Variants of an antibody Fv against ribosome hibernation promoting factor

Target, bacterial ribosome hibernation promoting factor: MKINFSFRHMDSSEAIKNHVSAKLQRLERFEDQEMAIDTTFSVVKFQKTAEFRVSGANGTFLQTETREDLFEAIDVAIDKLDRQLSRAKAKRKHHKGNQAATPHEIG

Starting Fv, with heavy chain (HC) and light chain (LC) each numbered sequentially: VH: QVQLVQSGAEVKKPGASVKVSCKGSGYTSREAIIHWVRQAPGQRLEWIGEIFLYNGVTKYNQKFKGRVTLTVDISASTAYMELSSLRSEDTAVYYCARQEVISNNTIWGQGTLVTVSS VL: DVVMTQSPLSLPVTPGEPASISCRSSQSLLNSNGINPLNWYLQKPGQSPQLLIYGASNRASGVPDRFSGSGSGTDFTLKISRVEAEDVGVYYCMQSLQIPHTFGQGTKVEIK

Modelled complex:
């Protein structure tokens, strides 16, 4: 699993990278080929946004959250991303045998 | 304005423990790290450890392995450093510093002299 | 541990003169994002340290523009373009790439 970090309108932060890396470890259970996660963090006044894009053999999944506390935005976005990946995996497992490799989005 | 106010100077005997407090004012955000740093007489600054206010996760300098504990009381805006099994070489000024995670703005407490003598 | 080495350790200056302080790390501080987590602090006589520079080259809020930081990897420099009497004290570099975070020995800047 490759994790890329982008910071817009803010400096790079070791604390953010450490927190995100630790939280994303649980997504390794969905990795069956090379999975890339692009993470983007931005601050506009009091609004702080965390965006996560998972790209892999099973398609692309996106979650974006905005809060006054960036770490809350991160935690909520990753929780939603985990649920999205879980539902997509369950759907692929149910249709195994006939199914194309492309995952279905859960929305 | 944000300030950090530390507890007063302490004199301790070898083998005792000390607990230094670091009280913040003018902030409510948990997007910060509290660092603890000491300076023995005539020596360079030495990093002891840190605590992330958002989740309470601590990291320690292994030099202090098992002797230091960092805690925080969020409702009181107060961080604590407890150092046990004191030795004469622990005589130093102990500082807390609050680093904002996003801006990197950092403020320091005034320091707390801890003297360890027989 | 990453060892931080400053030179000179003592730097007497005349007000109005430039000053330059070197800091070297025992290993590269350049991280995968192209950032060097290298800070400079000033500890004025009888005071707590205060942050001057973070990320090798970014001035902290309220720091005069006569202070500048540069360098990457293992070699870093703090420059004061025109030293003022209020700039006396001990200057420290610190790396925060690895635990434990480590400081240089300090450079004492004083008026001749």
């Amino acid at each position: 699993m490759k994790i890329n970090f982008s910071f817009r309108h803010m400096d790079s932060s070791e604390a953010i990278k450490n927190h995100v890396s630790a939280k994303l470890q649980r997504l390794e259970r969905f990795e069956d080929q090379e999975m890339a996660i692009d993470t983007t963090f931005s601050v506009v006044k009091f609004q702080k946004t965390a965006e996560f894009r998972v790209s892999g053999a099973n398609g692309t999944f996106l979650q974006t959250e905005t809060r006054e506390d960036l770490f809350e935005a991160i935690d909520v976005a990753i929780d939603k991303l985990d649920r999205q990946l879980s539902r997509a995996k369950a759907k692929r497992k149910h249709h195994k045998g006939n199914q194309a490799a492309t995952p279905h989005e859960i929305g | 304005q944000v300030q950090l106010v530390q507890s007063g100077a302490e004199v301790k005997k070898p083998g005792a423990s000390v607990k230094v407090s670091c009280k913040g004012s003018g902030y409510t955000s948990r997007e910060a790290i509290i660092h603890w740093v000491r300076q023995a007489p005539g020596q360079r600054l030495e990093w002891i450890g840190e605590i992330f206010l958002y989740n309470g996760v601590t990291k320690y300098n292994q030099k202090f392995k098992g002797r230091v504990t960092l805690t925080v009381d969020i409702s009181a805006s107060t961080a604590y450093m407890e150092l046990s099994s004191l030795r004469s070489e622990d005589t130093a000024v102990y500082y807390c510093a609050r680093q904002e995670v996003i801006s990197n703005n950092t403020i320091w407490g005034q320091g707390t002299l801890v003297t360890v003598s027989s | 541990d990453v060892v931080m080495t400053q030179s000179p350790l003592s730097l007497p200056v005349t007000p109005g003169e430039p000053a330059s302080i070197s800091c070297r790390s025992s290993q590269s501080l350049l991280n995968s994002n192209g950032i060097n987590p290298l800070n400079w602090y000033l500890q004025k006589p009888g005071q707590s340290p205060q942050l001057l520079i973070y990320g090798a080259s970014n001035r902290a809020s309220g720091v005069p523009d006569r202070f500048s930081g540069s360098g990457s990897g293992t070699d870093f420099t703090l420059k004061i373009s025109r030293v003022e009497a209020e700039d006396v004290g001990v200057y420290y570099c610190m790396q925060s790439l690895q635990i434990p975070h480590t400081f240089g020995q300090g450079t004492k800047v004083e008026i001749k």

None of these binders has been made or tested; all structures and binding effects are predictions.

1. Problem: Does LC N33D, in CDR-L1, strengthen binding to the target? Solution: Yes, predicted binding is stronger. LC N33 merely rests against target K17, whereas aspartate, of almost the same size, forms a salt bridge with it. That charge pair appears to outweigh the nearby negative charge of target E14 and the loss of two contacts elsewhere: HC E31 packing with target K48, and a backbone hydrogen bond from HC V101 to target S13. The edit is carried forward.

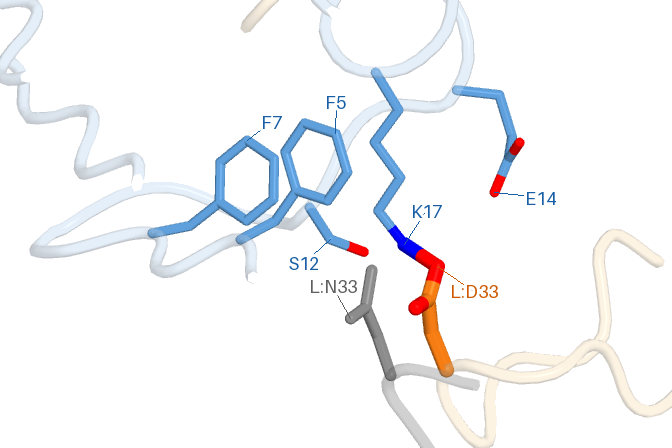
LC N33D near target S12, E14 and K17, with the old side chain gray, the new one orange and target residues blue. Throughout, dashed lines are the polar contacts of just the one model drawn; some don't hold up in repeat predictions, and the text doesn't count them.

2. Problem: If the CDR-H1 variant HC E31R were made, would it lose grip on the target? Solution: Yes, its grip is predicted to loosen greatly. HC E31 forms a salt bridge with target K48, hydrogen bonds to the backbone of target L70 and lies against target D69 and F71. The arginine design yields no reliable bound structure, so we can only infer that a longer, positive side chain is unwelcome beside the lysine. Glutamate stays.

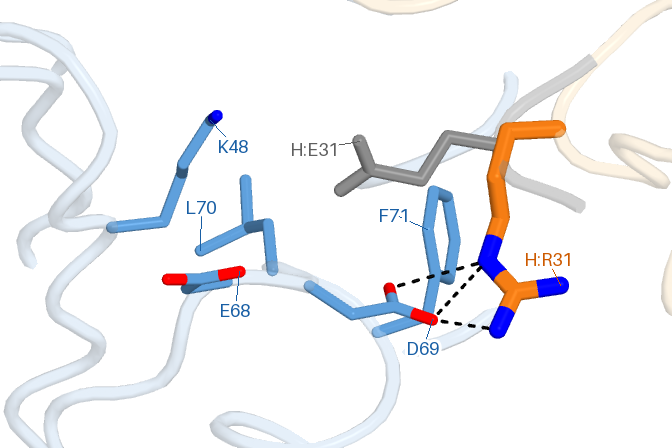
HC E31R with target K48, D69, L70 and F71.

3. Problem: Does HC V101N, in CDR-H3, undermine what the best design so far does well? Solution: Yes, it severely undermines predicted binding. Valine sits against target A15, I16 and F71, a nonpolar patch on the helices. The asparagine design cannot be placed on the target with confidence. A plausible reason is the cost of burying a polar amide among side chains that offer it no hydrogen bonds. The edit is dropped.

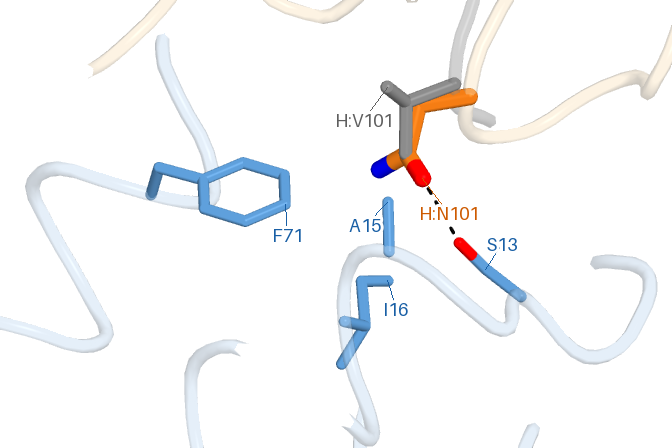
HC V101N with target S13, A15, I16 and F71.

4. Problem: True or false: HC I33T, in CDR-H1, makes the Fv a weaker binder. Solution: False; predicted binding barely shifts. Isoleucine only grazes target A15, and the smaller, more polar threonine makes no lasting target contact, so there seems to be little here to lose. The best design so far keeps isoleucine.

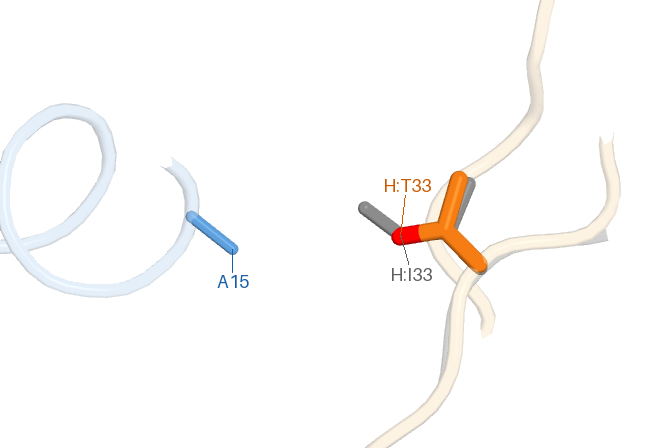
HC I33T with target A15.

5. Problem: Would you expect LC N31Y + LC Y54R to destabilise the complex? Solution: Yes, the complex is predicted to be less stable. At LC position 31, in CDR-L1, old and new residues alike only brush target E14. In the framework, LC Y54 hydrogen bonds to target D11, and arginine replaces that bond with a salt bridge. HC V101 also regains its backbone hydrogen bond to target S13. These apparent gains do not explain the decline, and neither edit can be blamed alone. Both are set aside.

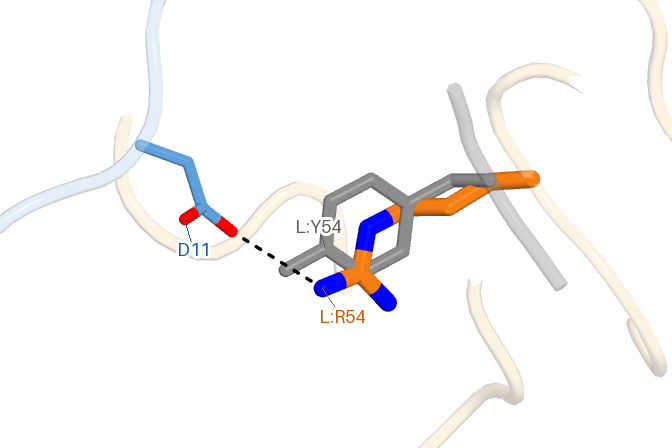
LC Y54R with target D11.

6. Problem: Is binding worse or better with HC E31D? Solution: Worse, by prediction. Aspartate retains the hydrogen bond to the target L70 backbone and the contact with target F71, but loses the salt bridge to target K48 and the packing with target D69. Being one methylene shorter, it probably cannot reach the lysine, yet its charge remains close to the like charge of target D69. Reach seems to matter as well as charge, and glutamate is retained.

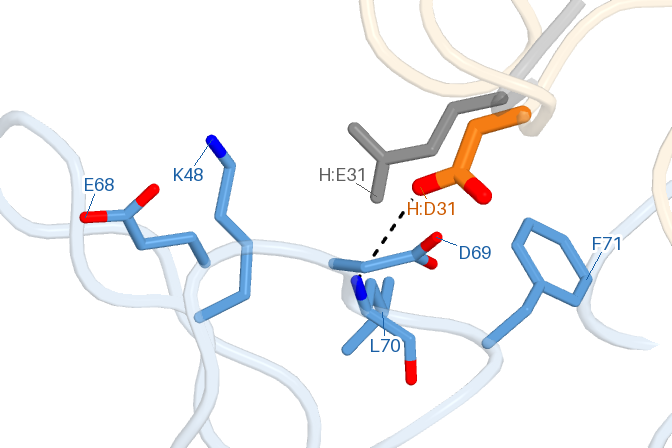
HC E31D with target K48, D69, L70 and F71.

7. Problem: Does LC D33S + LC Y54F strengthen binding? Solution: No, computed binding gets weaker. Serine offers target K17 a hydrogen bond in place of a salt bridge. Phenylalanine, lacking the tyrosine hydroxyl, loses the hydrogen bond to target D11 and hardly meets that residue. HC E31 also slips off target F71. Either weakened polar contact could contribute, and neither edit is kept.

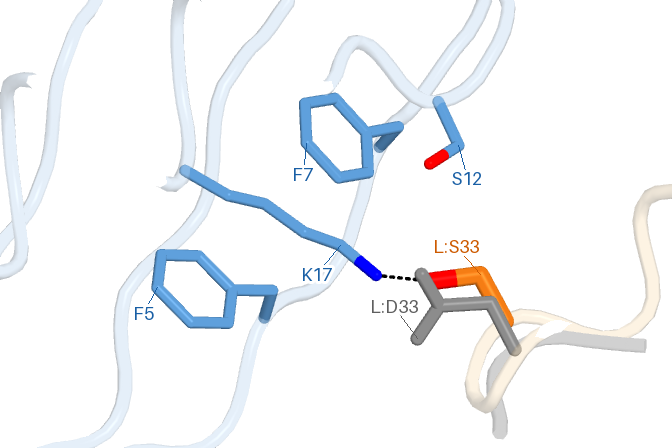
LC D33S near target F5, F7, S12 and K17, with the old binder laid onto the new pose.

8. Problem: If the CDR-L1 variant LC I35S were made, would it lose grip? Solution: No, its grip is expected to tighten. Isoleucine scarcely reaches target S12, while serine hydrogen bonds to both target S12 and K17. A small hydroxyl side chain seems to suit this polar spot better than a hydrocarbon. Elsewhere, HC F52 gains contact with target H19, LC P37 meets target E14, and LC D33 no longer sits close to that glutamate's charge. The edit joins LC N33D in the best design so far.

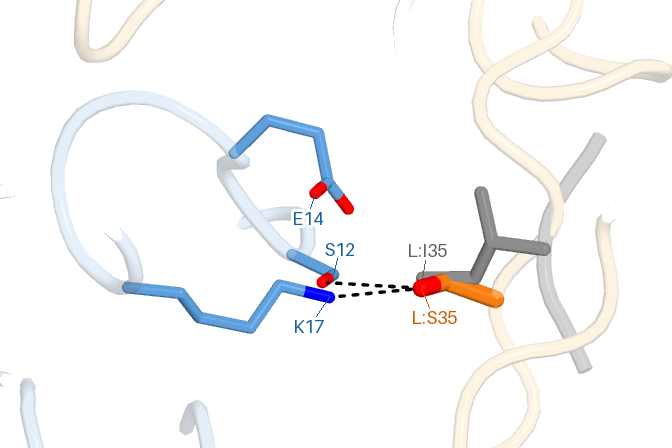
LC I35S with target S12, E14 and K17.

9. Problem: Does HC N55S, in CDR-H2, undermine the best design so far? Solution: No, it keeps pace in predicted binding. Asparagine has only a glancing contact with target H19, and serine has no consistent partner. HC I102 picks up target M10, while LC S35 loses its bond to target K17 and LC P37 leaves target E14. The edited position appears peripheral, and asparagine stays.

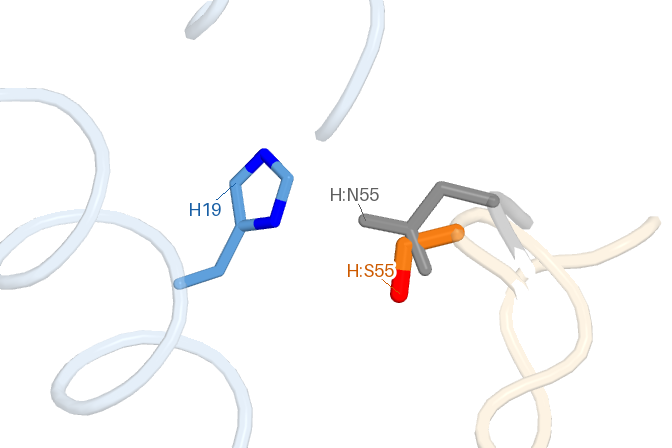
HC N55S with target H19.

10. Problem: True or false: HC F52W + HC Y54H, both in CDR-H2, makes the Fv a weaker binder. Solution: True, it is predicted to be far weaker. HC F52 lies against target H19 and F71; the bulkier tryptophan meets target N18 and H19 instead. HC Y54 spans target H19, D69, F71, E72 and D75, hydrogen bonding to target D75 and the target F71 backbone. The smaller histidine keeps only the packing with those two and the bond to the aspartate. HC I102 gains target M10, but LC S35 loses its bond to target S12. A poorer aromatic fit across the helices is the likely cause, though each edit's share is unknown. Both are discarded.

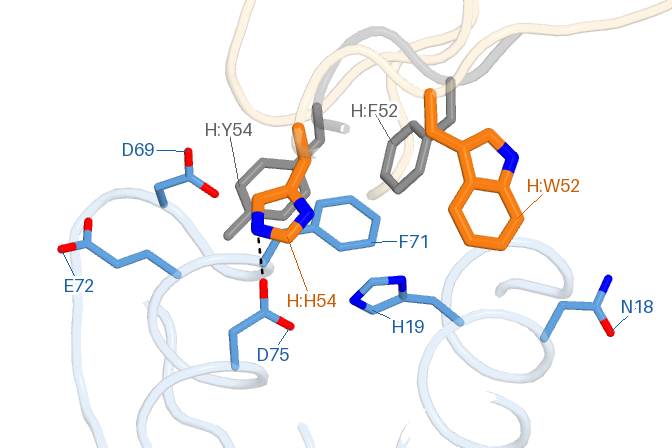
HC F52W + HC Y54H with target N18, H19, D69, F71, E72 and D75.

11. Problem: Would you expect HC I102L, in CDR-H3, to destabilise the complex? Solution: Yes, the modelled complex is less stable. Isoleucine nestles against target V43, K48 and L70, of which leucine retains only the lysine. HC F52 also loses target H19, HC V101 loses target I16, and LC S35 loses its bond to target S12. Since the two side chains are isomers, the position of the branch probably decides the fit. Isoleucine remains.

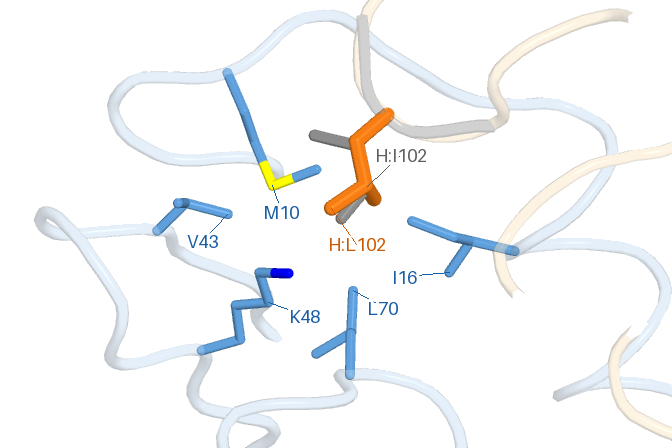
HC I102L with target M10, I16, V43, K48 and L70.

12. Problem: Is binding worse or better with LC D33L? Solution: Far worse, as computed. In the best design so far, LC D33 hydrogen bonds to target S12 and forms its salt bridge with target K17. Leucine trades both for packing against target F5 and K17. Hydrogen bonds appear elsewhere, to target S13 and E14, but HC E31, HC F52 and HC V101 lose contact with target F71, H19 and I16, respectively. Nonpolar contact seems a poor substitute for the charge pair, and aspartate stays.

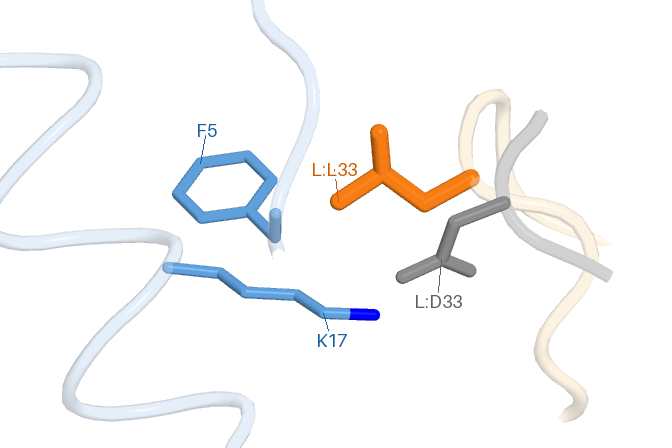
LC D33L near target F5 and K17, with the old binder laid onto the new pose.

13. Problem: Does HC I33V + HC F52W strengthen binding? Solution: No, predicted binding gets much weaker. Before the edits, HC I33 just skims target A15 and HC F52 presses against target H19 and F71. Afterwards, no trustworthy pose emerges from which to read contacts. Tryptophan also features in design 10, which casts suspicion on its bulk, but both designs carry a second edit. The pair is dropped.

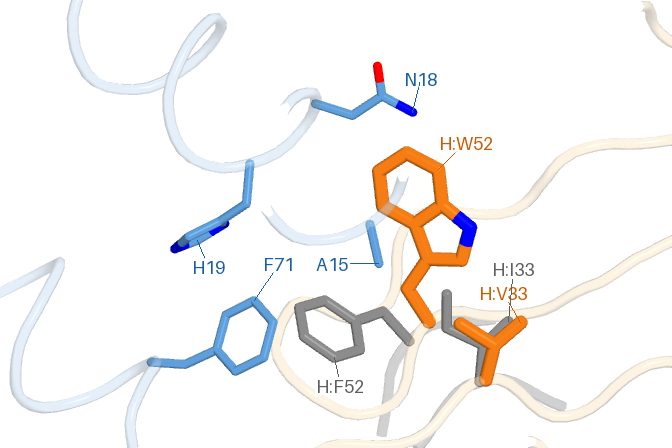
HC I33V + HC F52W with target A15, N18, H19 and F71.

14. Problem: If the HC V101L variant were made, would it lose grip? Solution: Yes, its predicted grip loosens sharply. Leucine keeps target A15 and F71 and gains a backbone hydrogen bond to target S13, but gives up target I16. Next door, HC I102 loses target V43 and K48, and LC D33 loses its bond to target S12. Being nonpolar is apparently not enough: branching farther from the backbone may unseat the loop. The edit is not kept.

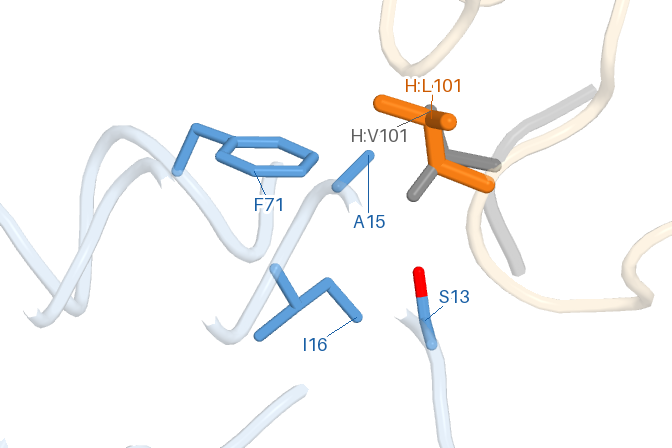
HC V101L with target S13, A15, I16 and F71.

15. Problem: Does HC V101I + LC S96N undermine what the best design so far does well? Solution: No, it builds on it, with stronger predicted binding. Isoleucine keeps valine's contacts with target A15, I16 and F71, and HC I102 gains target M10. At LC position 96, in CDR-L3, serine and asparagine both only graze target E14. Isoleucine shares valine's branch at the beta carbon and may fill the patch more fully, though neither edit is tried alone. Both are carried forward.

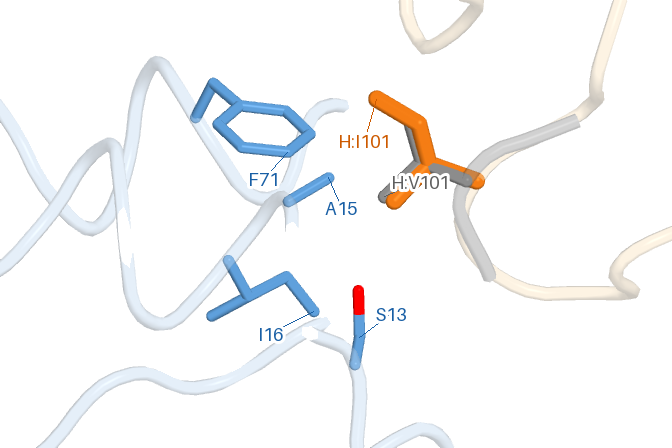
HC V101I with target S13, A15, I16 and F71.

The best design overall is design 15, which carries LC N33D + LC I35S + HC V101I + LC S96N. It is predicted to bind far better than the start, with a confidently modelled interface.

Its sequence: VH: QVQLVQSGAEVKKPGASVKVSCKGSGYTSREAIIHWVRQAPGQRLEWIGEIFLYNGVTKYNQKFKGRVTLTVDISASTAYMELSSLRSEDTAVYYCARQEIISNNTIWGQGTLVTVSS VL: DVVMTQSPLSLPVTPGEPASISCRSSQSLLNSDGSNPLNWYLQKPGQSPQLLIYGASNRASGVPDRFSGSGSGTDFTLKISRVEAEDVGVYYCMQNLQIPHTFGQGTKVEIK

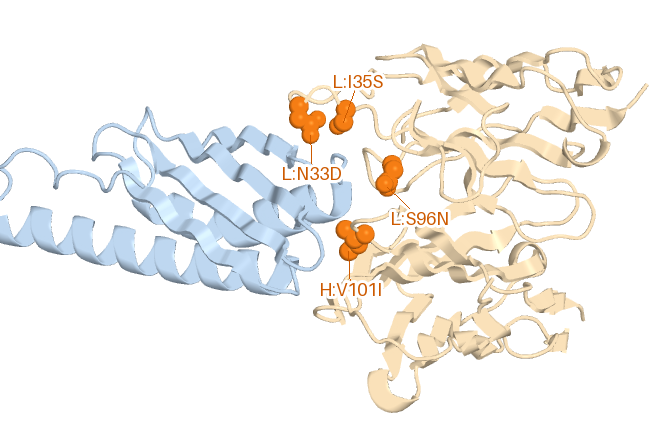
The whole final complex, with the target pale blue, the binder pale orange and side chains that differ from the start as orange spheres.

What, then, does this target want from a binder? Around target F71, the predictions favor closely fitted aromatic and nonpolar side chains: HC F52, HC Y54 with its hydrogen bonds, and a beta-branched residue at HC position 101 (isoleucine in the best design, alongside LC N96). They also favor HC I102 against target M10, V43, K48 and L70, and HC E31, an acid long enough to reach target K48. On the light chain they favor polar partners: LC D33 and LC S35 for target S12 and K17, with LC N31 retained for target E14 and LC Y54 for target D11.

The predictions argue against shortening HC E31 or reversing its charge, against asparagine at HC position 101, and against leucine at HC positions 101 and 102 or LC position 33. HC F52W, HC Y54H, LC N31Y, LC D33S, LC Y54R and LC Y54F also look unfavorable, though only on the evidence of paired edits.